Nanobody designs against a DUF3310 domain-containing protein

The target was a DUF3310 domain-containing protein from Hyphomicrobiales, possibly a single domain of it: MSNLRRDLMFQVFLHVNRELTDFQRAMLKKIVGPDATPETIRDAVVRIGQQIKLLSDAGWKPNREPGDQVLKPNHYDRLPMEPTYFLVESGGYHWCIENAFKYLCRFPWKNGIEDLGKSSRNLLMYQAYVAGDPSWSR

The starting nanobody, numbered sequentially along its chain, was: EVQLVESGGGLVQAGESLRLSCAASGSLSGVLYMGWYRQPPGKQREGVAAIMRDGAELYAESVKGRFAISKANAKNTVYLQMNSLRPEDTAVYYCKVRTYSARYWGQGTQVTVSS

All structures and binding effects described here were predicted by computation, and none was measured in a laboratory.

The first design, p.Tyr33Val + p.Leu58Asp + p.Arg98Tyr, was expected to be a much weaker binder than the starting nanobody. Originally, Tyr33 in CDR1 lay against target Val12, Leu58 in CDR2 covered target Gln11, Val12 and His15, and Arg98 in CDR3 packed against and hydrogen-bonded to target Tyr85. The variant could not be placed reliably on the target. Putting a charge on a partly nonpolar patch may have been costly, though any of the replacements could have been responsible.

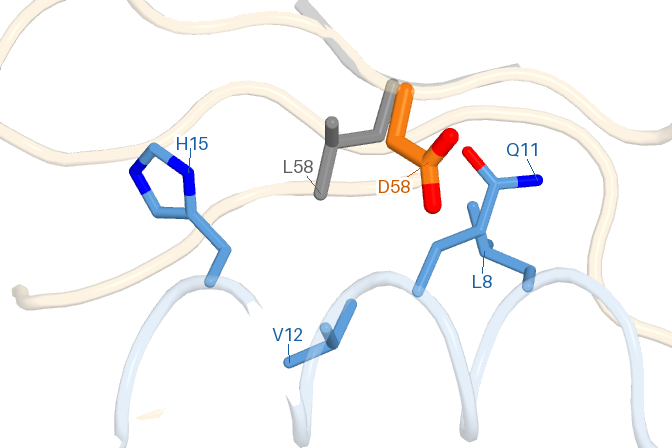
Binder p.Leu58Asp, overlaid on the earlier pose, is shown near target Leu8, Gln11, Val12 and His15, with the old side chain gray, the new one orange and target residues blue. Each close-up shows one of several predicted models, with close polar atoms joined by dashes; the text counts only contacts that most of the models share.

On its own, p.Tyr33Asn was expected to reduce affinity sharply relative to the starting nanobody. The binder's aromatic ring had rested on target Val12, and without it no dependable pose emerged. A short, polar asparagine was probably a poor cover for that hydrophobic side chain.

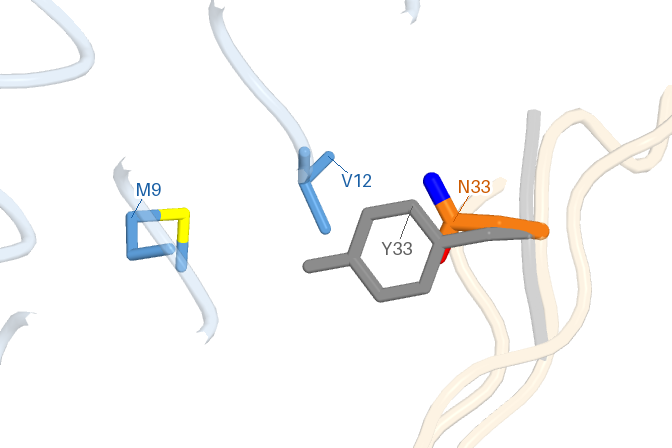
Binder p.Tyr33Asn is overlaid on the earlier pose near target Met9 and Val12.

The pair p.Leu32Met + p.Tyr100Arg was expected to enhance affinity, and became the running best. In CDR1, Leu32 had made no consistent contact, whereas Met32 reached target Val16, Pro80 and Met81. Position 100 in CDR3 had no stable partner before or after, and binder Arg103 stopped packing against target Tyr85. The long, flexible methionine plausibly suited its nonpolar neighbours, although its effect was not separated from the arginine's.

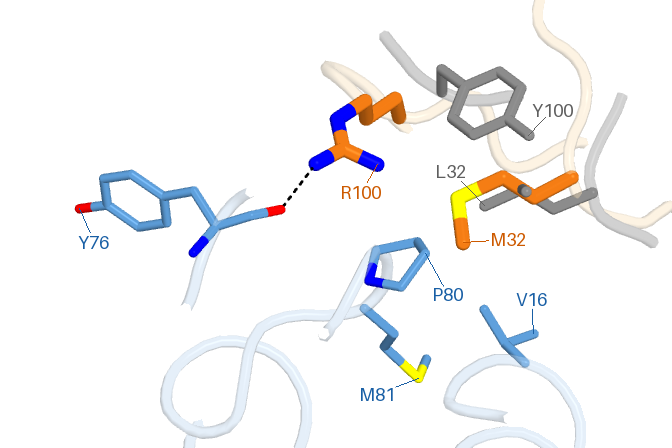
Binder p.Leu32Met + p.Tyr100Arg is shown with target Val16, Tyr76, Pro80 and Met81.

With p.Ala50Gly + p.Leu58Phe, a far weaker binder than the running best was expected. These CDR2 positions had met a helical stretch of the target, Ala50 at Leu8 and Leu58 at Gln11, Val12 and His15. The new binding geometry was uncertain. Glycine removed a packing methyl group and phenylalanine added a rigid ring, either of which might have spoiled a close fit.

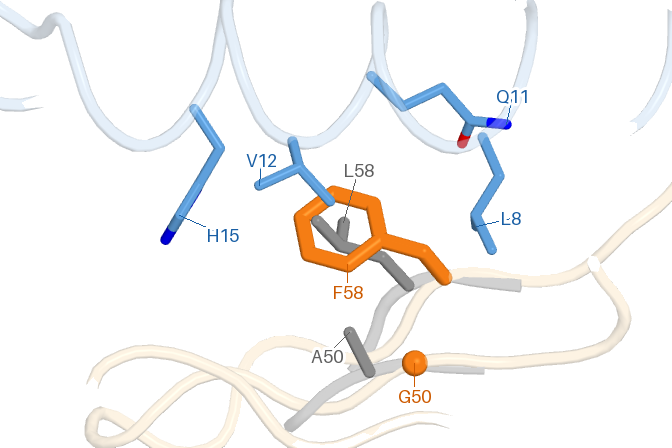
Binder p.Ala50Gly + p.Leu58Phe is shown with target Leu8, Gln11, Val12 and His15.

The single replacement p.Asp54Leu was expected to reduce affinity greatly. Asp54 in CDR2 had formed a hydrogen bond to target His15 and a salt bridge to target Arg18. A leucine side chain could offer neither, and the complex was no longer modelled convincingly, suggesting that this spot depended on polar pairing.

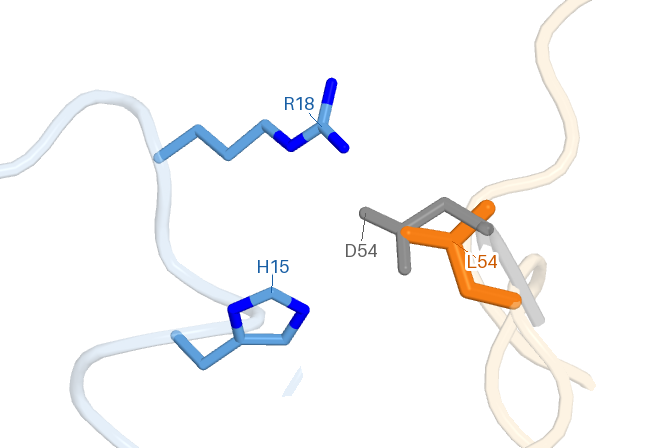
Binder p.Asp54Leu is shown with target His15 and Arg18.

A much weaker binder was also expected from p.Tyr33Glu + p.Ala50Trp + p.Arg98Asn. The original residues had touched target Val12, Leu8 and Tyr85, respectively, and the variant had no trustworthy pose. Possible causes included a charge beside the valine, a bulky ring where a methyl group had fitted, and a shorter reach toward the tyrosine.

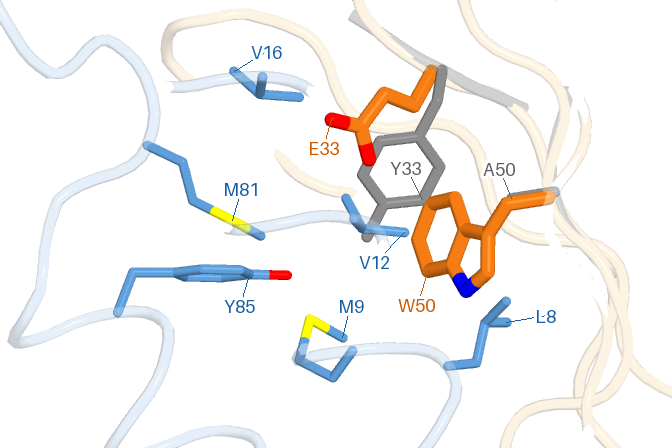
Binder p.Tyr33Glu + p.Ala50Trp is overlaid on the earlier pose near target Leu8, Met9, Val12, Val16, Met81 and Tyr85.

The next design, p.Ala56Tyr, was expected to reduce affinity substantially. Ala56 in CDR2 had only grazed target His15, and the tyrosine version yielded no reliable complex. There may have been too little room for a ring, or the loop may have changed shape, but the contacts did not settle this.

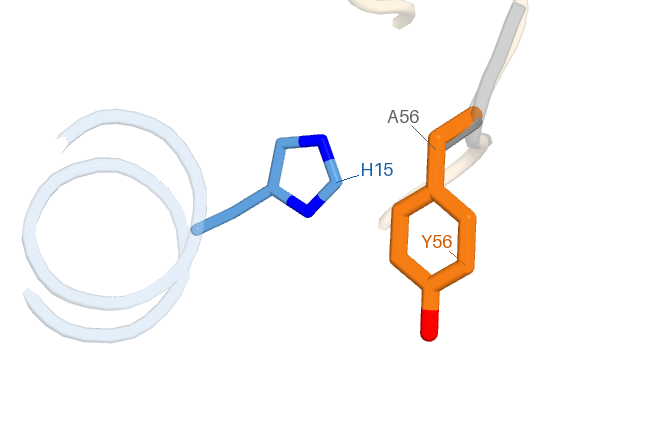
Binder p.Ala56Tyr is shown beside target His15.

Reversing a charge in CDR3 with p.Arg103Asp was expected to give a stronger binder, and this design became the running best. Arg103 had packed against target Glu89 and formed a salt bridge with it. Asp103 instead packed against target Tyr85 and hydrogen-bonded to it, while sitting near the like charge of Glu89. Engaging the tyrosine apparently outweighed both the lost salt bridge and any repulsion.

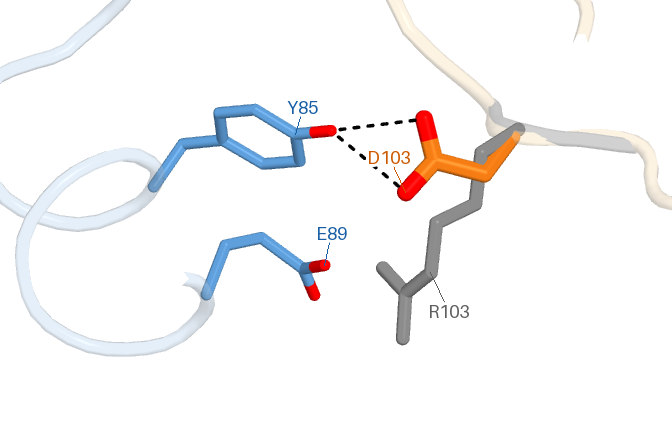
Binder p.Arg103Asp is shown with target Tyr85 and Glu89.

The combination p.Asp54Glu + p.Leu58Met + p.Arg98Leu was expected to be a much weaker binder than the new running best. Glu54 kept the hydrogen bond to target His15 and made a salt bridge to Arg18, which Asp54 lacked in the running best's model. Met58 still covered target Gln11, Val12 and His15, and Leu98 still met Tyr85. Elsewhere, binder Met32 lost target Val16, and binder Glu61 came near the negative charge of target Asp7. These shifts may have mattered, but hardly explained so large a drop.

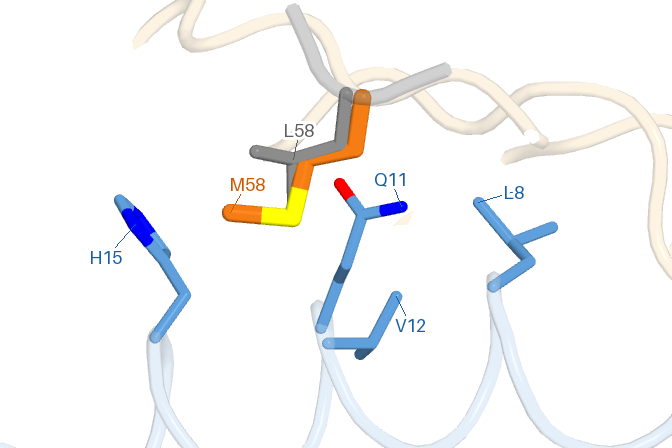
Binder p.Leu58Met is shown with target Leu8, Gln11, Val12 and His15.

For p.Asp54Asn + p.Leu58Tyr, affinity was expected to be greatly reduced. With no credible pose, neither position 54's hydrogen bond to target His15 nor position 58's packing on target Gln11, Val12 and His15 could be confirmed. Asparagine kept aspartate's size without its charge, and tyrosine was bulkier than leucine. Either difference could have contributed.

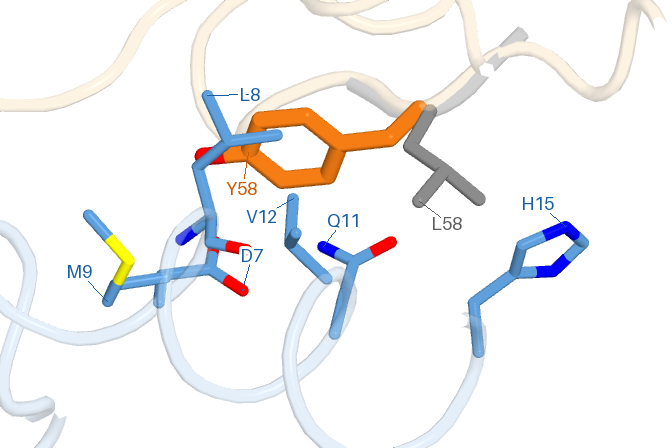
Binder p.Leu58Tyr is overlaid on the earlier pose near target Asp7, Leu8, Met9, Gln11, Val12 and His15.

The design p.Leu58Tyr + p.Tyr59His + p.Arg100Phe was expected to be a considerably weaker binder. In the running best, beside Leu58's packing, Tyr59 made a backbone hydrogen bond to target Gln11, and Arg100 now formed a salt bridge with target Asp77 and lay against Pro80. The variant's placement was unresolved. Phenylalanine could not supply that salt bridge, and an aromatic residue at 58 again accompanied a poor prediction.

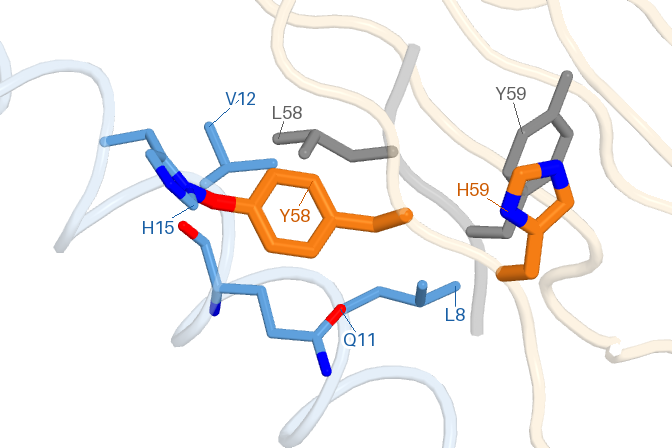
Binder p.Leu58Tyr + p.Tyr59His is shown with target Leu8, Gln11, Val12 and His15.

Together, p.Leu28Ile + p.Met52Lys + p.Arg98Lys were expected to reduce affinity severely. Leu28 in CDR1 had no regular partner, Met52 in CDR2 lay on target Val12 and His15, and Arg98 lay on target Tyr85. No secure pose was found. Lysine at 52 was a plausible cause, since it would have brought a charge onto the hydrophobic valine, but it was not tested alone.

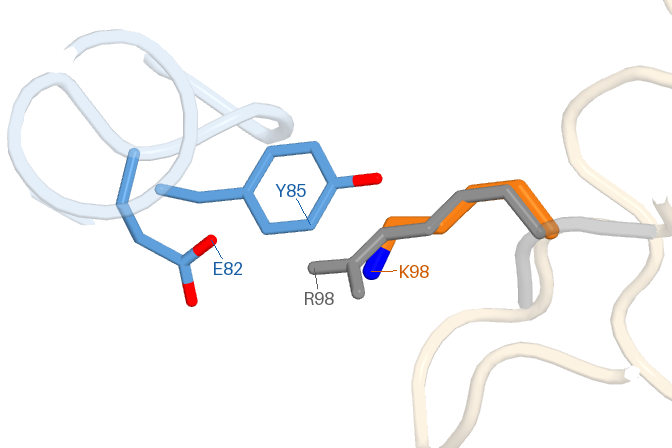
Binder p.Arg98Lys is overlaid on the earlier pose near target Glu82 and Tyr85.

A weaker binder was expected from p.Met52Leu + p.Tyr59Ala. Position 52 exchanged target Val12 for Val16 while keeping His15, and Ala59 retained the backbone hydrogen bond to target Gln11. Binder Asp54 and Ala56 now packed against His15, binder Leu58 lost it, and binder Tyr33 gained a hydrogen bond to target Tyr85. Branched leucine may have fitted less well than methionine, or the tyrosine at 59 may have supported the loop.

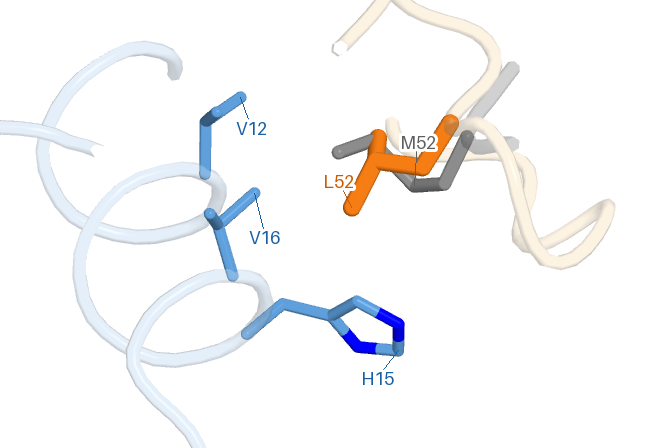
Binder p.Met52Leu is shown with target Val12, His15 and Val16.

The replacements p.Met32Tyr + p.Asp54Ser + p.Arg98Leu were expected to reduce affinity by a wide margin. Met32 had touched target Val16 and Pro80, Asp54 had hydrogen-bonded to target His15, and Arg98 had rested on target Tyr85. The variant lacked a reliable binding mode. Losing the charge at 54 or 98, or putting a stiff ring at 32, could each have played a part.

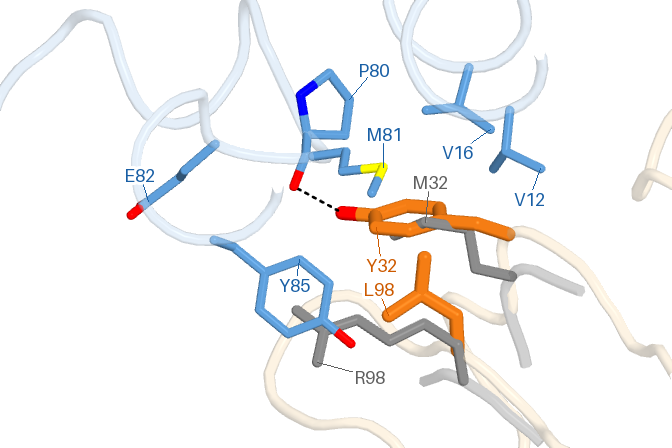
Binder p.Met32Tyr + p.Arg98Leu is shown with target Val12, Val16, Pro80, Met81, Glu82 and Tyr85.

With p.Arg53Asn + p.Glu57Leu + p.Arg98Lys, affinity was expected to be enhanced, and the replacements were carried into the running best. CDR2 positions 53 and 57 made no lasting target contact in either form. Lys98 kept arginine's packing against target Tyr85 and added Met81, perhaps through its flexible hydrocarbon stem. Lysine was therefore acceptable here despite its earlier appearance in a weaker design, though the gain could not be assigned to it alone.

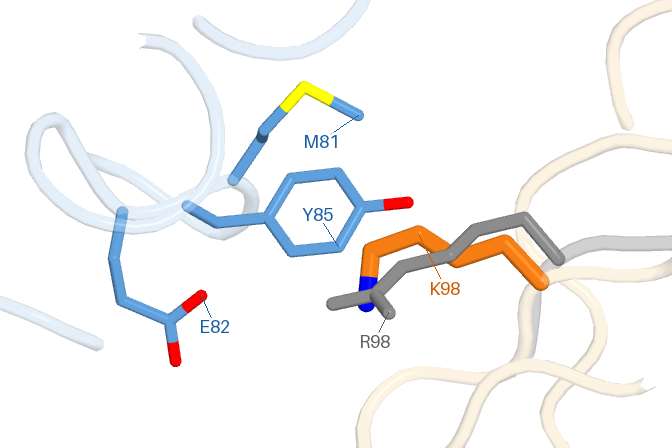
Binder p.Arg98Lys is shown with target Met81, Glu82 and Tyr85.

That design was the best overall and was expected to be a much stronger binder than the starting nanobody, with a confidently modelled interface. It carried p.Leu32Met + p.Arg53Asn + p.Glu57Leu + p.Arg98Lys + p.Tyr100Arg + p.Arg103Asp.

Its sequence was: EVQLVESGGGLVQAGESLRLSCAASGSLSGVMYMGWYRQPPGKQREGVAAIMNDGALLYAESVKGRFAISKANAKNTVYLQMNSLRPEDTAVYYCKVKTRSADYWGQGTQVTVSS

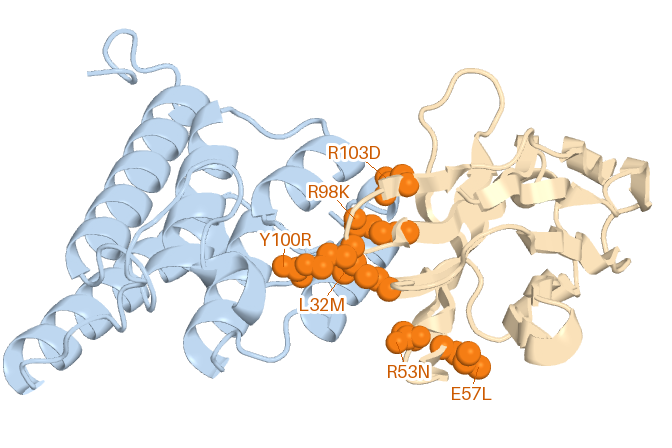
The whole final complex is shown with the target pale blue, the binder pale orange and side chains that differ from the start as orange spheres.

The predictions favored close nonpolar packing on the target's helical face: binder Ala50 on Leu8, Tyr37 on Met9, Tyr33 on Val12, Met52 and Leu58 on Val12 and His15, and Met32 on Val16, Pro80 and Met81. Polar contacts surrounded this patch, with binder Asp54 meeting His15 and Arg18, Gln44 meeting Arg5, and Tyr59 and Glu61 making backbone hydrogen bonds to Gln11 and Asp7. In CDR3, the favored arrangement had Lys96 and Asp103 hydrogen-bonding to target Tyr85, Lys98 lying against it and Met81, and Arg100 bonding to the backbone of target Tyr76.

The clearest changes to avoid, each predicted to be harmful alone, were a small polar residue at binder position 33, a hydrophobic one at 54 and a large ring at 56. Every design that altered Ala50, Met52 or Leu58 also fared worse, though always alongside other replacements, so the predictions favored leaving those side chains as they were.